The binder covered one face of a helix-turn-helix protein of the HxlR type from Burkholderiales, a surface made of a helix and the neighbouring strands and loop.

Target sequence: MRRTSFAKMSCSIARTLELVGDWWTFLIVREAFFGSRKFGEFEKALGIAPNVLTQRLGKLVEGGILVVEATSASGKALSYRLSAKGRDLFPVLVAMLQWGDKHASAPKGPPVRIVARRTGEEIAPMVLRSANGEVLDVSEVMPVAGPGAGQAVRQRMAEIAEMAEVRRAGKG

Starting design, a 78-residue minibinder with four helices: GKRKLTNEEFAKIYIEAYREWYKKVKEKAGGRDVDEYFDEADARDNYEKIFLKIFIELLKKHGNFDEDDKEEIEENFR

Computed backbone of the complex, before any changes:
Amino acid sequence: MRRTSFAKMSCSIARTLELVGDWWTFLIVREAFFGSRKFGEFEKALGIAPNVLTQRLGKLVEGGILVVEATSASGKALSYRLSAKGRDLFPVLVAMLQWGDKHASAPKGPPVRIVARRTGEEIAPMVLRSANGEVLDVSEVMPVAGPGAGQAVRQRMAEIAEMAEVRRAGKG
Amino acid sequence: GKRKLTNEEFAKIYIEAYREWYKKVKEKAGGRDVDEYFDEADARDNYEKIFLKIFIELLKKHGNFDEDDKEEIEENFR
């Protein structure tokens, strides 16, 4: 399927996919998190073709996920690092890793574990939580219109709420 | 003495180079998926080198670049 621009869509997931929604982009972000900084390091770690890597790095810099900097020693070599915006993707990467470990597992089990620095203990599964910290199941949450909702979104959210009500009433 | 670019200046020049490079890539792809176009095995179309050319030319336009600088930038792509 030809790449579609999601930049103008109201959906936050679609706008996120505009920045990171291709095969290599989350893997590049993962490598930056693991400490890769230079083009050759990304290329070697991923086995990605140089022209594809050039496009993906450029897109990530343009989108503010990576910051390109001149190295301080020379002022001319360049280095890629995660911005604050890019570091905020880490919980998303962890959720993907945990889902993949469960549903698309490697033959010998998870190759990478995420542990707390203080304890060395593996972090808990990513879960939905209420504002008070209560763990919620997917059946205990629903979407509603937010402050940025236009007419189409408000109508869709109202329809979803009505269908949920009908299904509960019909199922007794 | 050459003036050291701020990180902000360097990033702006990089993004300008990327936009110019990617515009050329999209024109050559002619409406095809860019990844599909990149997968065509034509070693003569070394697009990362074209990016480096554009980036180096833009750095020269800002007045702080010579042949030693070119070599350092190229090392980043190895």

All structures and changes in binding were computed, not measured. Each variant was made from, and compared with, the best design so far, called the parent.

## Position 15

In this binder, I to A at position 15 sharply reduced predicted binding. On the first helix, I15 had rested against target V61 and E62, and with alanine no reliable pose emerged. A methyl group was probably too small to cover that patch.

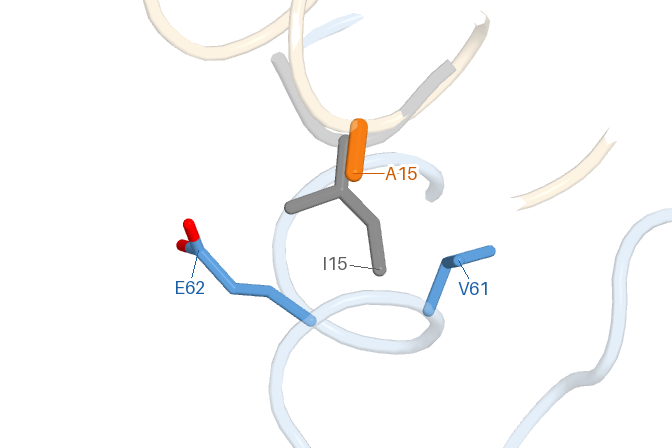
I to A at binder position 15 near target V61 and E62, with the old side chain gray, the new one orange and target residues blue. Here and below, any dashes link polar atoms that lie close in one sampled model; the text follows the consensus of the predictions, so the two can differ.

## Positions 15 and 76

All told, the variant with I to K at position 15 and N to F at position 76 was predicted to bind more weakly. K15 still reached target V61 but lost E62, despite their opposite charges. On the fourth helix, F76 lay against target K38 and L78, giving up the asparagine's hydrogen bond to the L78 backbone. Either mutation could have been responsible.

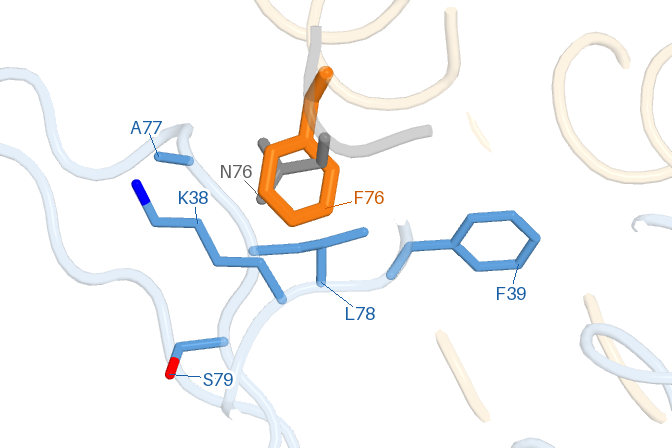
N to F at position 76, with target K38, F39, A77, L78 and S79.

## Positions 38 and 78

Here is what F to S at position 38 and R to H at position 78 did: they left predicted affinity about the same. On the second helix, serine lost most of the ring's contact with target N51, V52 and Q55, but binder W21 and V34 picked up those residues, perhaps compensating. The terminal R78 had only grazed target G40, and histidine made no lasting contact. The parent was kept.

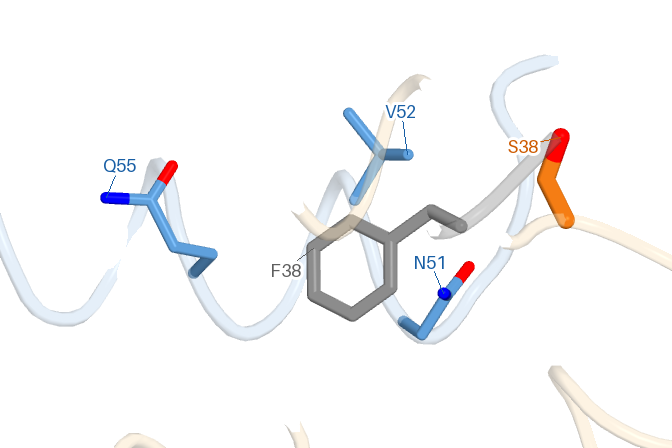
F to S at position 38, with target N51, V52 and Q55.

## Position 69

After D to E at position 69, predicted affinity was essentially unchanged, and the parent stayed. This fourth-helix residue lost its salt bridge to target K76, while the pose shifted and binder R44 paired with target E43. One exposed ion pair may have replaced another.

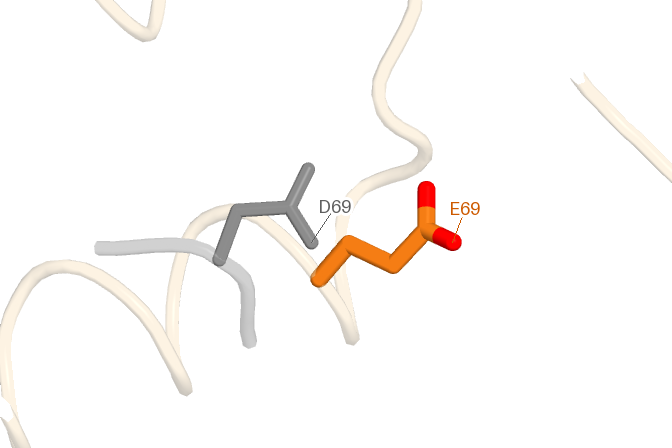
D to E at position 69, with the old binder laid onto the new pose.

## Position 35

In this binder, D to R at position 35 reduced modelled binding. On the second helix, D35 had formed a salt bridge with target R56. Arginine removed it and put a positive charge near target R3, so attraction probably became repulsion.

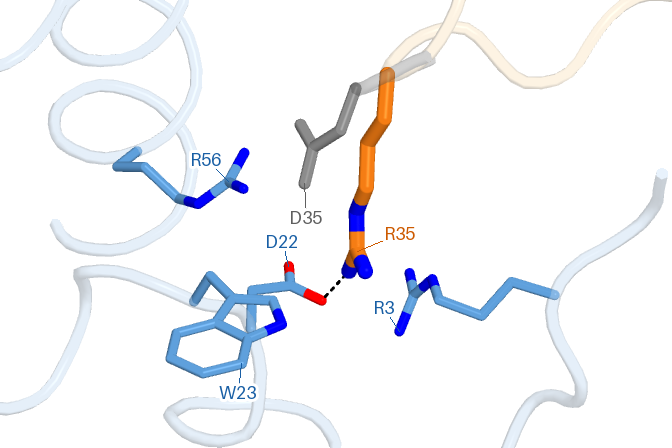
D to R at position 35, with target R3, D22, W23 and R56.

## Position 33

Overall, the variant with D to F at position 33 was predicted to bind more weakly. This loop residue had only brushed target M1, whereas F33 lay against target N51 and hydrogen-bonded to it through the binder backbone. Several contacts elsewhere disappeared, but each had also been lost without penalty at position 69's substitution, leaving the decline unexplained.

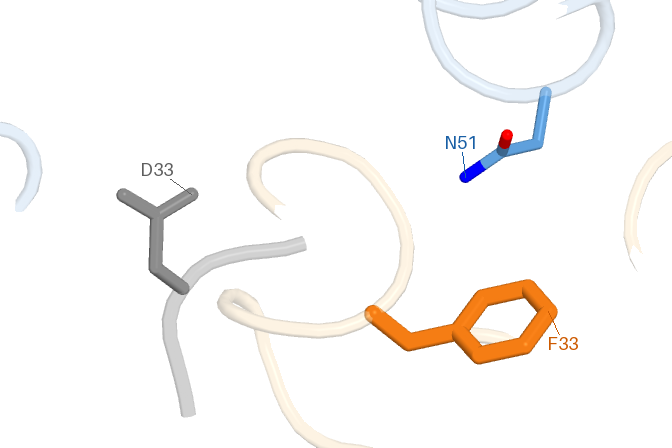
D to F at position 33 beside target N51, with the old binder laid onto the new pose.

## Positions 18 and 72

Y to R at position 18 with E to M at position 72 had this effect: predicted affinity fell steeply. No dependable pose remained. On the first helix, Y18 had spanned target Q55, G58, K59 and E62 and hydrogen-bonded to Q55, while E72, on the fourth, had leaned on target K76. Losing the broadly engaged ring was the likelier cause, although the mutations were not separated.

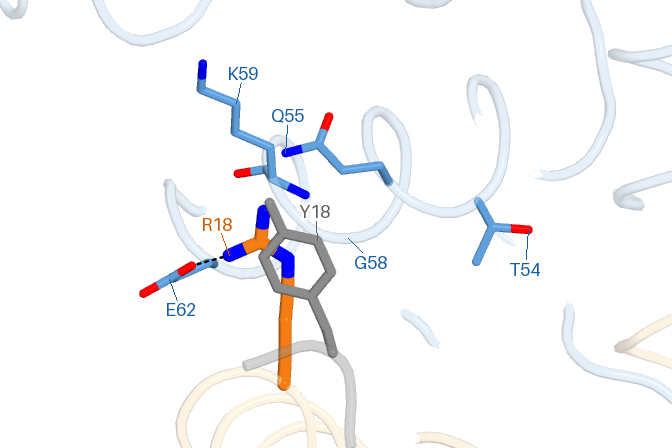
Y to R at position 18, with target T54, Q55, G58, K59 and E62.

## Positions 33 and 72

After D to E at position 33 and E to A at position 72, computed affinity was about the same. E33 made no persistent contact, and A72 touched target A77 instead of K76. Neither original side chain seemed essential here, and the parent was retained.

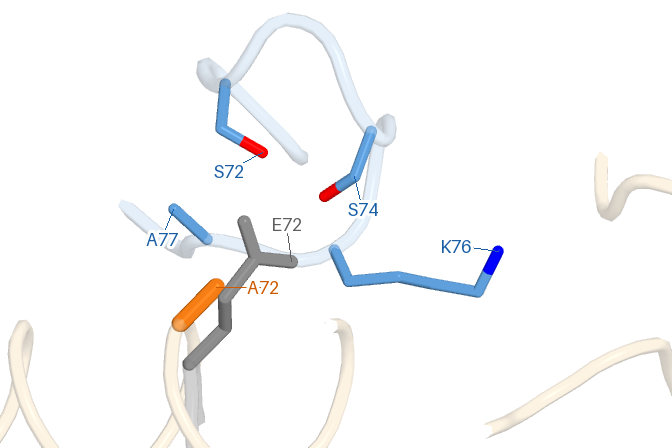
E to A at position 72, with target S72, S74, K76 and A77.

## Positions 10 and 76

Combining F to V at position 10 with N to Y at position 76 reduced predicted binding. The complex could no longer be modelled with confidence. On the first helix, F10 had covered target E69, A70 and L78, and N76 had also engaged L78. Shrinking one side chain while enlarging the other may have spoiled the fit around that leucine.

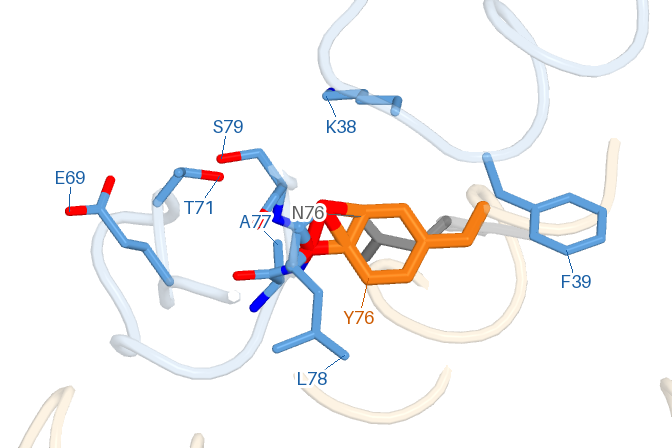
N to Y at position 76, with target K38, F39, E69, T71, A77, L78 and S79.

## Position 7

On balance, the variant with N to Q at position 7 was predicted to bind more strongly. Near the start of the first helix, N7 had scarcely reached target A70. Glutamine settled against target E69 and A70 and hydrogen-bonded to the A70 backbone, its extra methylene apparently bringing the amide within range of the strand. This became the parent.

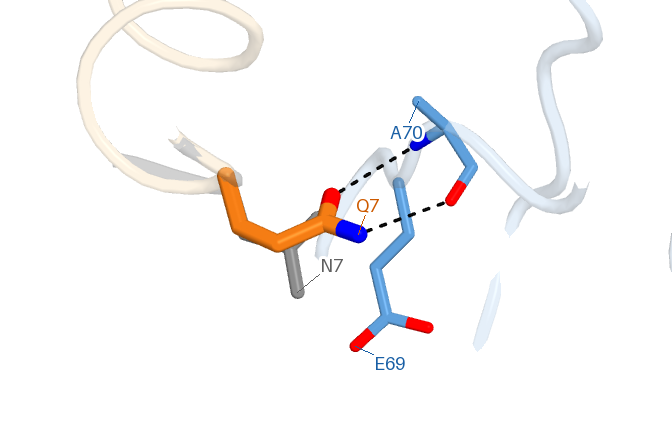
N to Q at position 7, with target E69 and A70.

## Positions 72 and 73

Here is what E to V at position 72 and I to F at position 73 did: they lowered predicted affinity. In the new parent, E72 hydrogen-bonded to target S72, S74 and the A77 backbone, whereas valine only skimmed S74. F73 touched target K76, as isoleucine had. The lost bonds may have mattered, but alanine at 72 had been tolerated earlier, so the bulkier F73 was also suspect.

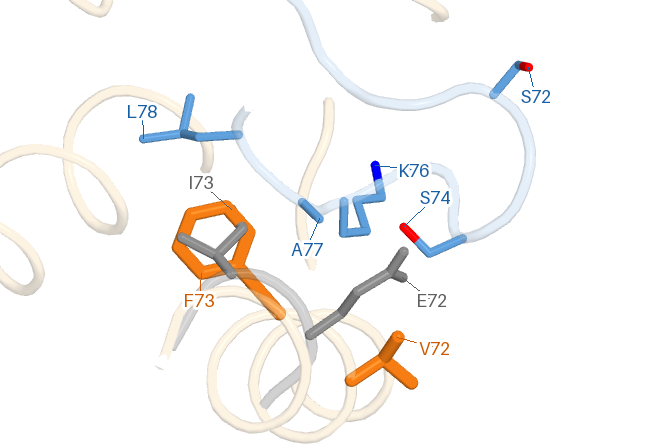
E to V at position 72 and I to F at position 73, with target S72, S74, K76, A77 and L78.

## Position 35 again

After D to P at position 35, predicted affinity was lower. Proline gained a backbone hydrogen bond to target N51 and removed a like-charge approach to target D22, but forfeited the bridge to target R56. Arginine had also lost that bridge, suggesting that the acid was worth keeping.

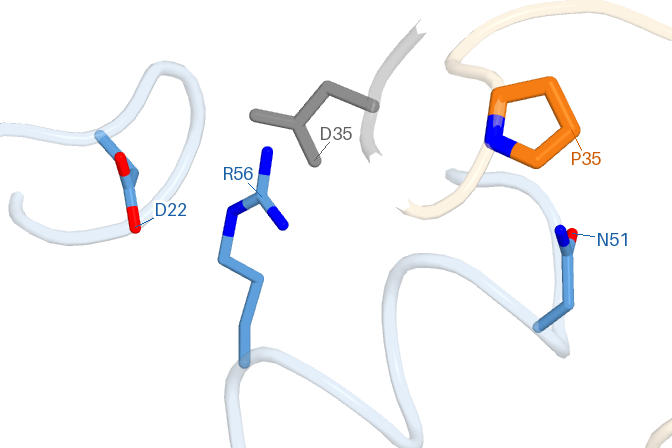
D to P at position 35, with target D22, N51 and R56.

## Positions 10 and 55

In this binder, F to Q at both positions 10 and 55 greatly reduced predicted binding. The rings, on the first and third helices, had both pressed against target L78, which the glutamines only grazed. Binder Q7 and Y18 also lost hydrogen bonds to the target. Polar amides were probably poor replacements for a hydrophobic cover, though the individual costs were unresolved.

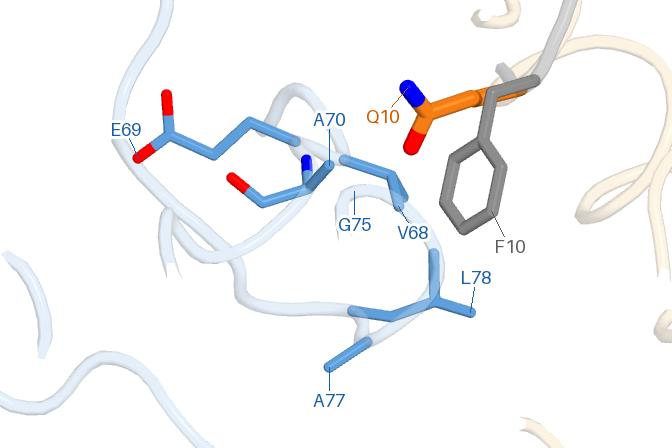
F to Q at position 10, with target V68, E69, A70, G75, A77 and L78.

## Position 18

All told, the variant with Y to F at position 18 was expected to bind more weakly. The ring still lay along target Q55, G58 and K59, but the hydrogen bond to Q55 and the contact with E62 were gone. The hydroxyl thus appeared to contribute beyond the ring itself.

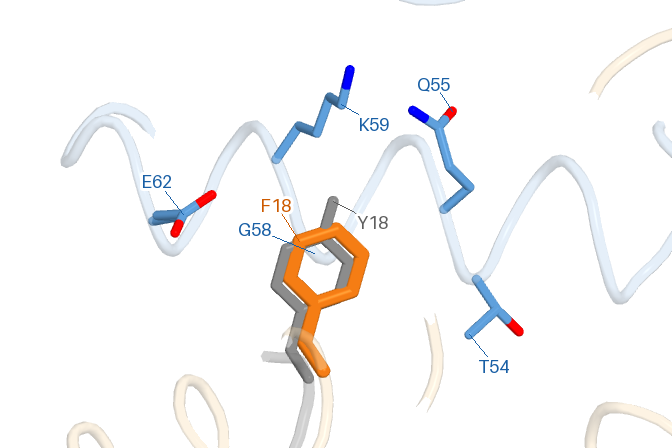
Y to F at position 18, with target T54, Q55, G58, K59 and E62.

## Position 48

As for E to T at position 48, it raised predicted affinity. In the parent, this third-helix glutamate had no stable target contact. Threonine hydrogen-bonded to target T54, and its backbone to target N51. A short hydroxyl side chain probably suited this close polar approach better than a long, charged one. The mutation was carried forward.

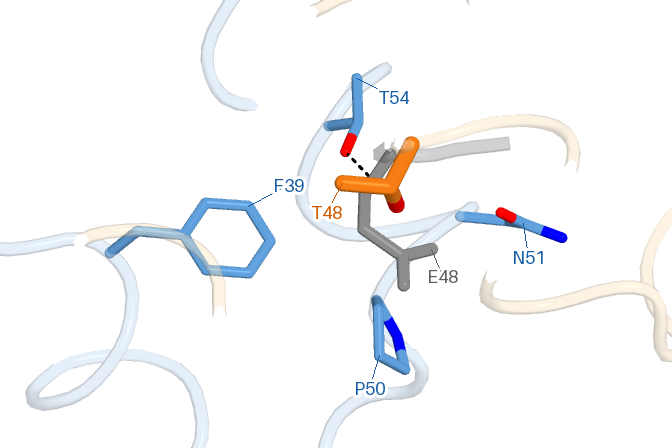
E to T at position 48, with target F39, P50, N51 and T54.

## Positions 73 and 76

After I to L at position 73 and N to S at position 76, predicted affinity was higher. Both fourth-helix residues had been making only glancing contacts in the parent. Now both sat against target L78, and S76 hydrogen-bonded to its backbone. The smaller serine may have allowed a closer fit, but neither mutation was tested alone. Both were kept.

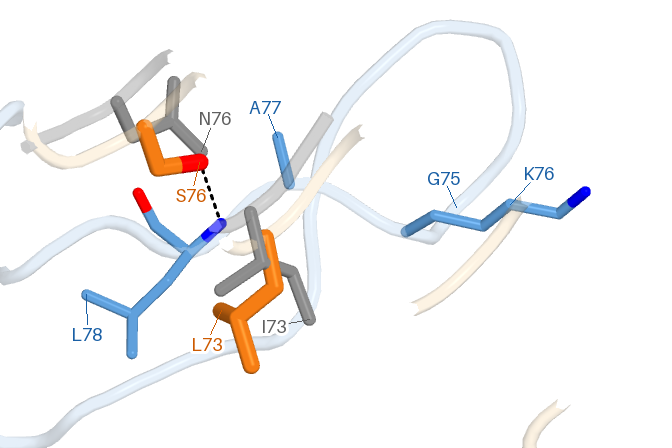
I to L at position 73 and N to S at position 76, with target G75, K76, A77 and L78.

## What the target wants

The best design carried Q7, T48, L73 and S76. It had a confidently modelled interface and was predicted to bind far better than the starting design.

Final sequence: GKRKLTQEEFAKIYIEAYREWYKKVKEKAGGRDVDEYFDEADARDNYTKIFLKIFIELLKKHGNFDEDDKEELEESFR

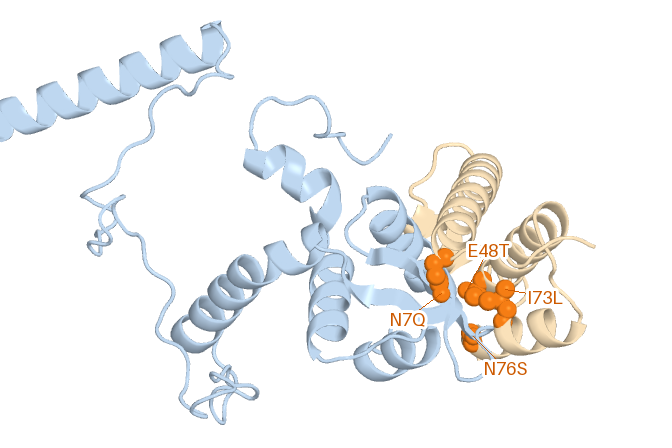
The final complex, with the target pale blue, the binder pale orange and side chains that differ from the start as orange spheres.

The predictions favor a hydrophobic enclosure around target L78, supplied by binder F10, Y14, F55, L73 and F77, although Y14 and F77 were never mutated. Along the target helix, they favor a substantial nonpolar side chain at binder position 15, against V61, and tyrosine at 18, bonded to Q55. Around these, they favor an acid at 35 for target R56, and neutral polar residues of the appropriate reach: glutamine at 7 for the A70 backbone, threonine at 48 for T54, and serine at 76, paired with L73, for the L78 backbone.

Binder positions 38, 69 and 78 appeared more forgiving. The predictions argue against truncating I15, removing the Y18 hydroxyl, losing the charge at 35, placing phenylalanine at 33 or making the cover over L78 polar. Aromatics at 73 or 76 also accompanied weaker predicted binding, though always alongside another mutation.